User: A loop tyrosine sits beside a hydrophobic helix face edged with acidic residues on my target, the MTTase N-terminal domain of the ribosomal protein uS12 methylthiotransferase RimO from Syntrophotalea carbinolica.

The target sequence is: RKVSMISLGCAKNLVDAEVMLGYLPQDRFEITTDEAQADIIIVNTCGFISDAKEESVETLLEAIEYKKSGNCTLLVVTGCLSQRYAEDMAKELPEVDILLGTGDVPRILELIEAHDR

The starting 71-residue minibinder is: PSPEEVELDILIRIARFLVRLFYKEEASKGLEDPEESVEFVKRILRRFMPGMSPAEVERIARQVVREAMAQ

How do they fit together?

Expert: Every structure and outcome here comes from computational prediction, and none from experiment. The binder's first helix lays Ile10 and Ile14 against a patch formed by target Val57, Leu60, Leu61 and Ile64, while binder Phe17, Leu21, Lys24 and Glu25 surround that tyrosine, Tyr85. The second helix also covers target Val57, and arginines from both helices pair with the acidic rim.

User: What does I14Q+F40L do, with an edit in each helix?

Expert: It performs about like the start in silico, so the start remains the running best. The binder shifts: Gln14 leaves the hydrophobic patch to hydrogen-bond with target Glu95, and Leu40 trades target Lys53 for Glu54 and Glu58. The new contacts may offset the lost ones.

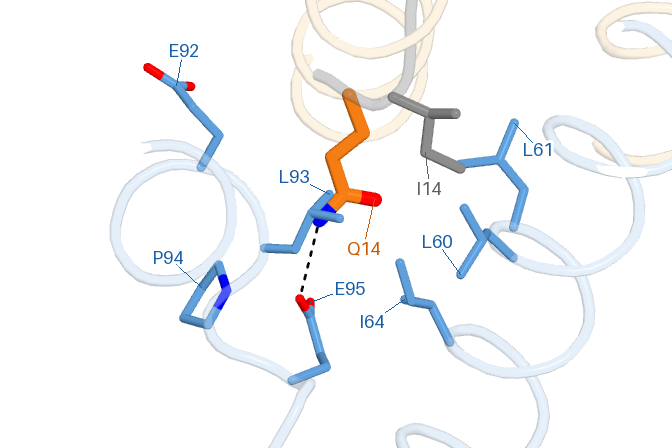
I14Q is shown with the old side chain gray, the new one orange, and target residues including Leu60 and Glu95 blue. Throughout, dashed lines are the polar contacts of just the one model drawn; the text goes by what most predictions agree on, which may be fewer bonds.

User: And L21V, farther along the first helix?

Expert: By the model, binding is about as likely as before, and the edit is not kept. The shorter valine loses target Phe48 but still reaches Leu81 and Tyr85, suggesting that leucine's full length is dispensable.

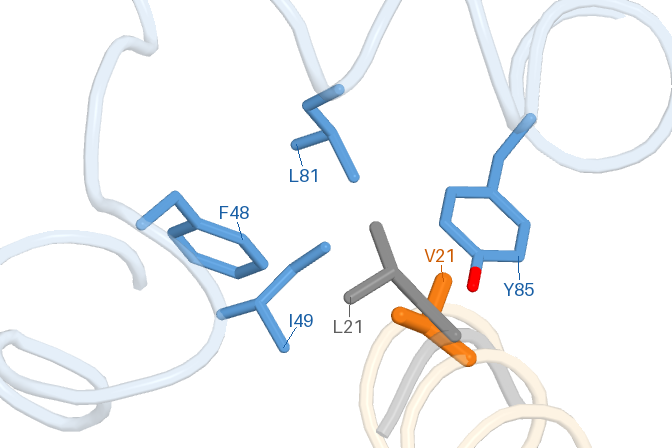
L21V appears with target Phe48, Ile49, Leu81 and Tyr85.

User: How about I14F+R16N, on the same helix?

Expert: This pair underperforms badly in silico and is dropped. No reliable placement emerges, so the new contacts are unknown. Phenylalanine may crowd the patch that binder Ile14 fits, and asparagine lacks the charge for Arg16's salt bridge to target Glu92, but the trial cannot separate these effects.

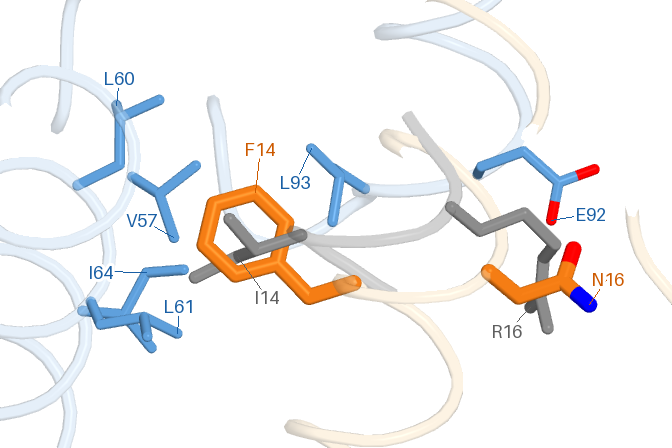
I14F+R16N is drawn with target residues including Val57, Leu61 and Glu92.

User: What happens with F17M, midway along that helix?

Expert: The prediction hardly moves, and Phe17 stays. Methionine retains target Met89, Glu92 and Leu93 while giving up Tyr85 and Asp88, so a flexible hydrophobic chain seems an adequate substitute for the ring.

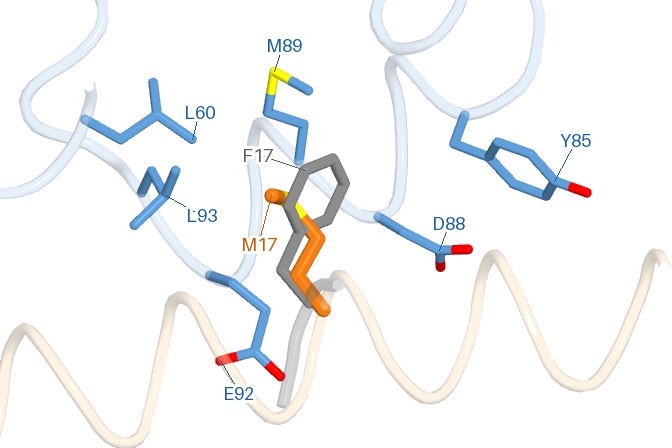
F17M sits among target residues including Tyr85, Met89 and Leu93.

User: What about R13F+R47H, replacing an arginine in each helix?

Expert: The model makes this design far less likely to bind, and it is set aside. Binder Arg13 normally pairs with target Glu95 and hydrogen-bonds to the Glu92 backbone, while binder Arg47 pairs with target Glu58. Either loss could matter, and there is no dependable structure to consult.

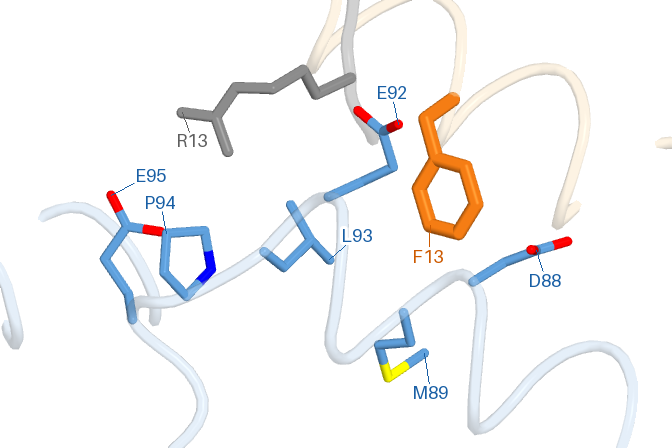
R13F is shown near target Glu92, Leu93, Pro94 and Glu95.

User: How does I14V fare?

Expert: It ties with the running best in silico and is not adopted. Valine still meets target Val57, Leu60 and Leu61, missing only Ile64. A slightly smaller branched side chain apparently covers enough of the patch.

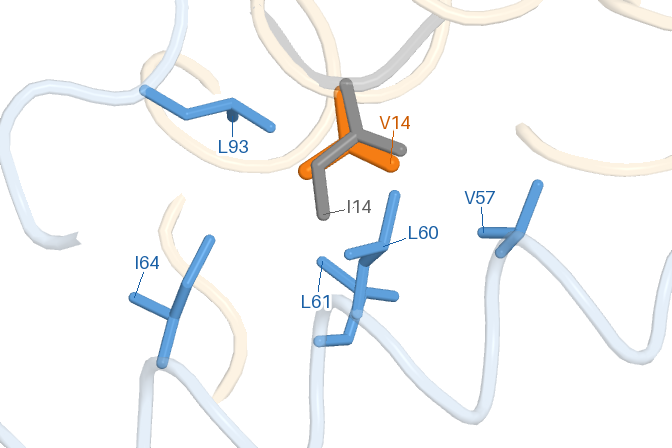
I14V faces target Val57, Leu60, Leu61 and Ile64.

User: And F22Q, late in the first helix?

Expert: F22Q outperforms the start in silico and becomes the running best. The phenylalanine rests against target Phe48 and Lys53, whereas glutamine hydrogen-bonds to that lysine. A polar partner plausibly suits this charged edge better, even though binder Leu18 loses touch with target Ser56 and Val57.

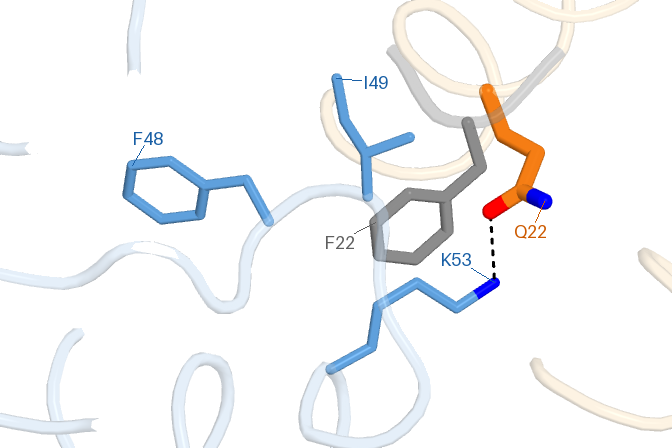
F22Q appears beside target Phe48, Ile49 and Lys53.

User: Building on that, what does R13Y+E25D do?

Expert: Binding becomes much less likely, by the model, so neither edit stays. The binder shifts, with Tyr13 touching target Leu93 in place of arginine's links to Glu92 and Glu95. At the end of the same binder helix, the shorter Asp25 loses the salt bridge to target Arg84 and the hydrogen bond to Tyr85.

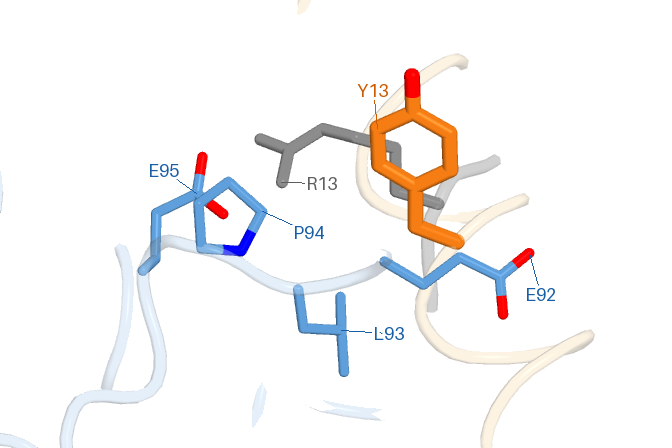
R13Y is drawn with target Glu92, Leu93, Pro94 and Glu95.

User: And R13Y alone?

Expert: It too underperforms by a wide margin in silico and is discarded, with no trustworthy pose. Replacing binder Arg13 with tyrosine is thus enough to do the damage, probably because an uncharged ring cannot reproduce its bonds to the target's acidic loop. The cost of E25D itself remains unknown.

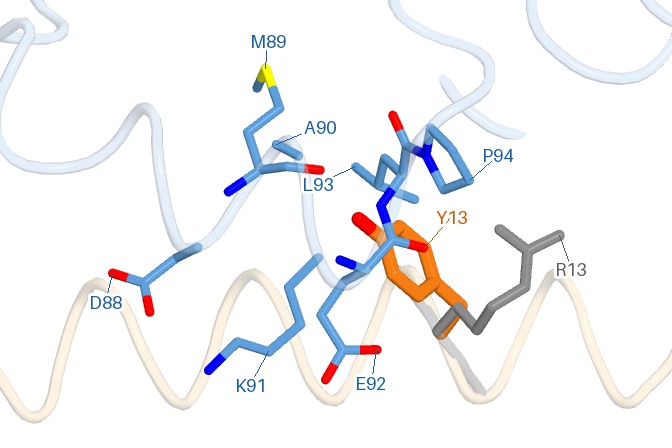
R13Y is laid onto the earlier design's pose, near target Asp88, Glu92 and Leu93.

User: What comes of E7R+L21A, at opposite ends of the first helix?

Expert: The pair is more likely to bind, by the model, and both edits carry forward. Arg7 turns a like-charge encounter with target Glu65 into a salt bridge. Ala21 gives up target Phe48 but stays against Tyr85, adding a backbone hydrogen bond to it. The charge reversal is an appealing explanation, though neither edit is tested alone.

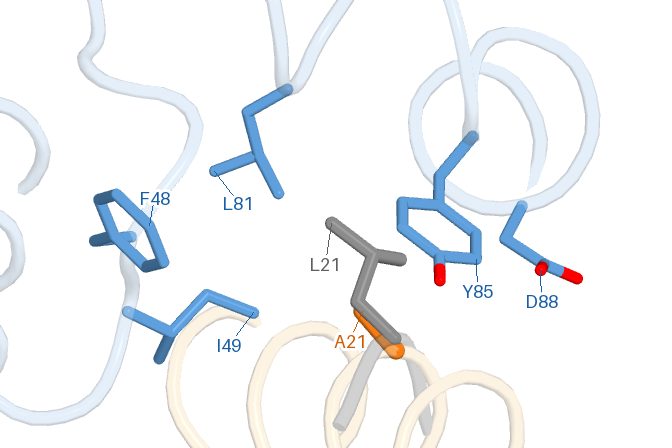
L21A is shown with target residues including Phe48, Leu81 and Tyr85.

User: What if R7W follows?

Expert: That underperforms the running best in silico, so Arg7 stays. Tryptophan lies against target Leu61 and Glu65 but cannot form the salt bridge, which suggests that charge is worth more here than bulk.

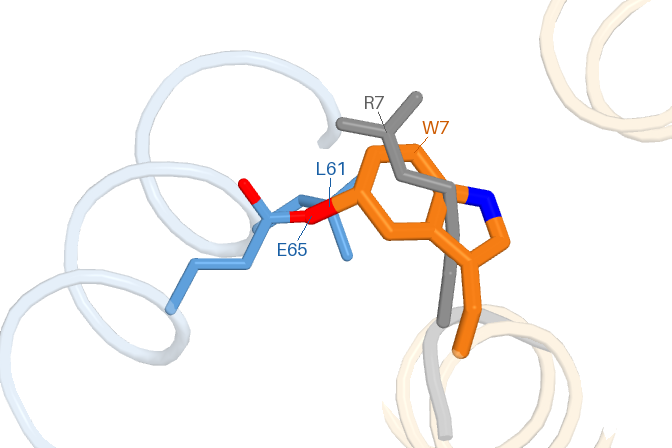
R7W appears beside target Leu61 and Glu65.

User: Does A21V change anything?

Expert: It comes out about level in silico, and alanine is retained. Valine regains target Phe48 and loses the backbone hydrogen bond to Tyr85, perhaps an even exchange.

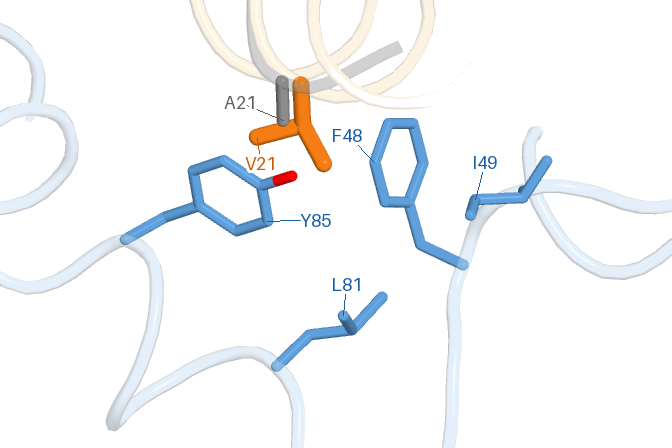
A21V is drawn with target Phe48, Ile49, Leu81 and Tyr85.

User: And A21V+F48H, which also alters the binder's own Phe48 in the second helix?

Expert: The model finds it about equally likely to bind, leaving the running best unchanged. Val21 touches target Ile49 and Tyr85, while His48 keeps target Glu58 and Leu61 but loses Val57. A more polar ring seems tolerable, at least in this pairing.

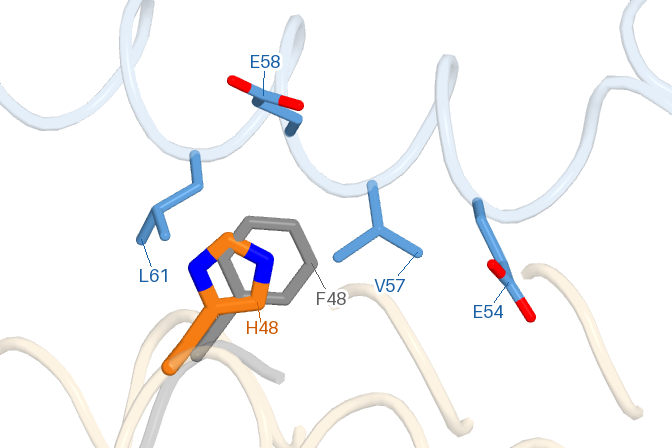
F48H in the binder faces target Glu54, Val57, Glu58 and Leu61.

User: How does K24E+F40W compare?

Expert: There is no clear difference in silico, and neither edit is kept. Glu24 replaces a salt bridge to target Asp88 with a like-charge approach, while Trp40 adds target Val57 to its contact with Lys53. Binder Arg20 switches from target Glu92 to Asp88, which may cushion the charge reversal.

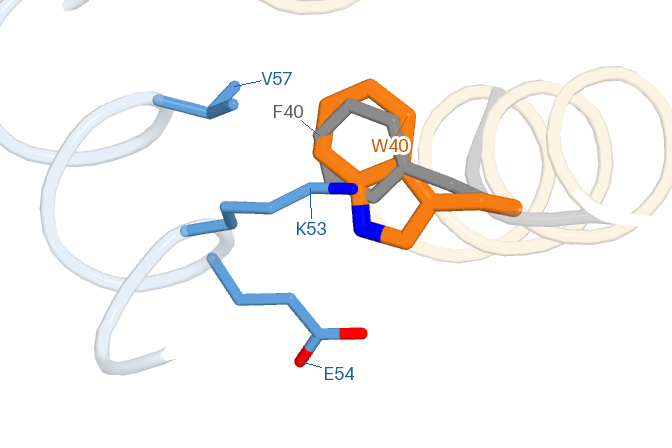
F40W is shown with target Lys53, Glu54 and Val57.

User: What about I44Q, in the second helix?

Expert: By the model it is more likely to bind, and it becomes the running best. Glutamine touches target Glu54 and Val57, just as isoleucine does. Binder Phe40 gains contact with both, while binder Arg47 loses a salt bridge to that glutamate. These small changes do not clearly explain the gain.

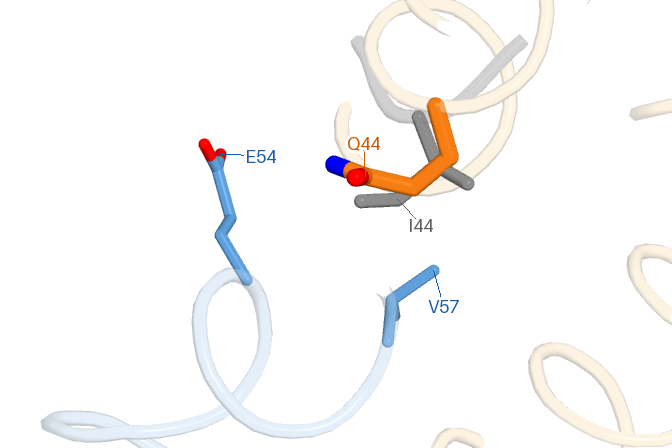
I44Q appears next to target Glu54 and Val57.

User: And R47K, a turn farther on?

Expert: Lysine roughly matches arginine in silico, so Arg47 remains. The salt bridge to target Glu58 survives, suggesting that either positive side chain serves.

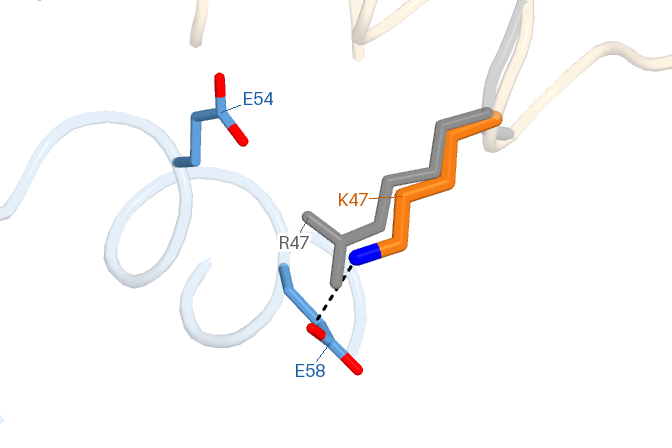
R47K is drawn with target Glu54 and Glu58.

User: What does R20T+E32F do, in the first helix and the connecting loop?

Expert: It outperforms the running best in silico and takes its place. Thr20 only grazes target Asp88, which the arginine leans against, and binder position 32 has no steady target contact before or after. The contacts do not account for the result, and neither edit can be credited alone.

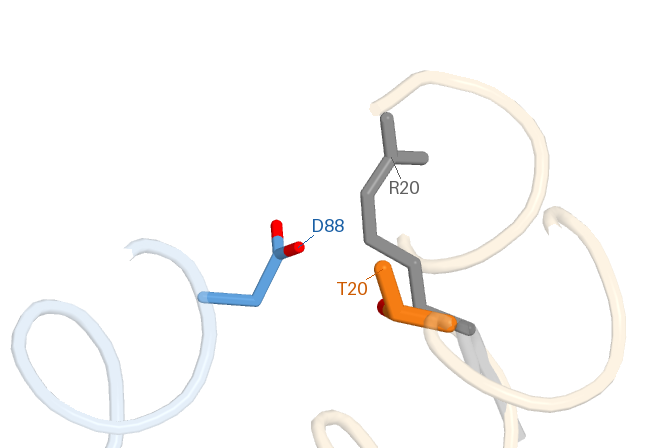
R20T is shown beside target Asp88.

User: How about R7L+Q22H?

Expert: This variant is less likely to bind, by the model, and is not carried forward. Leu7 keeps target Leu61 but forfeits the salt bridge to Glu65, and His22 merely brushes target Lys53, where glutamine makes a hydrogen bond. Either missing polar link could be responsible.

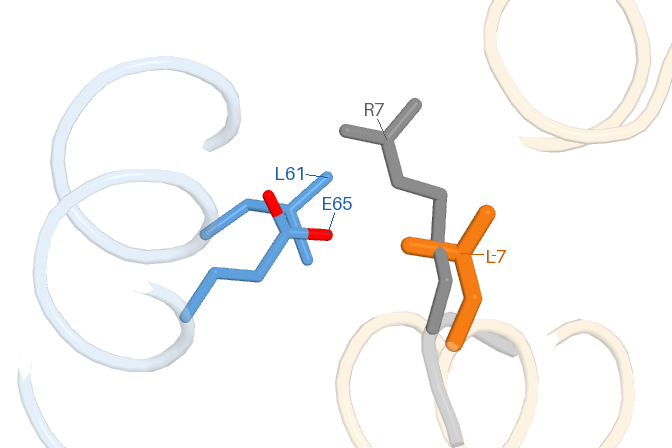
R7L appears with target Leu61 and Glu65.

User: And Q44F?

Expert: It underperforms severely in silico, so Gln44 stays. Phenylalanine still touches target Val57, but binder Phe40 loses target Glu54, and binder Arg13 comes near the like charge of target Lys68. Since isoleucine and glutamine both fit here, the ring may be too bulky.

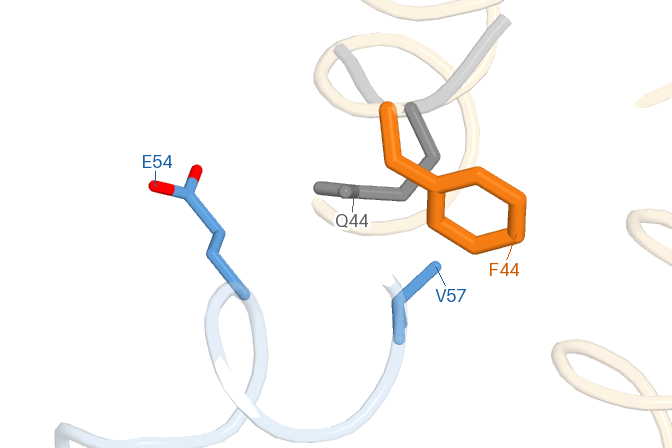
Q44F is drawn beside target Glu54 and Val57.

User: Which design is best overall?

Expert: It is the one carrying E7R+R20T+L21A+F22Q+E32F+I44Q, which far outperforms the start in silico and has a confidently predicted interface.

Its sequence is: PSPEEVRLDILIRIARFLVTAQYKEEASKGLFDPEESVEFVKRQLRRFMPGMSPAEVERIARQVVREAMAQ

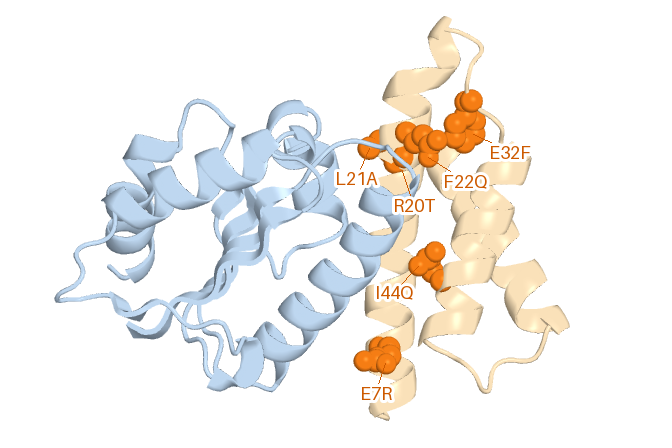
The whole final complex shows the target in pale blue and the binder in pale orange, with side chains that differ from the start as orange spheres.

User: So what does this target want from a binder?

Expert: The predictions favor a hydrophobic center bordered by matched charges and hydrogen bonds. Binder Ile10, Ile14 and Phe48 cover the target helix around Leu61, and binder Phe17 lies against target Tyr85 and Met89. Within the binder, valine also serves at position 14 and methionine at 17, while 21 accepts alanine, valine or leucine.

Around that center, they favor arginine at binder position 13 for target Glu92 and Glu95, a positive charge at 7 for target Glu65, and arginine or lysine at 47 for target Glu58. Glutamine is preferred at binder position 22, by target Lys53, and at 44, by target Val57. The best design also keeps binder Arg16 paired with target Glu92, and binder Glu25 with target Arg84 and Tyr85, though neither is tested alone.

The predictions argue against tyrosine at binder position 13, phenylalanine at 44 and tryptophan at 7. Phenylalanine at 13 or 14, leucine at 7 and histidine at 22 also warrant caution, although that evidence comes only from paired edits.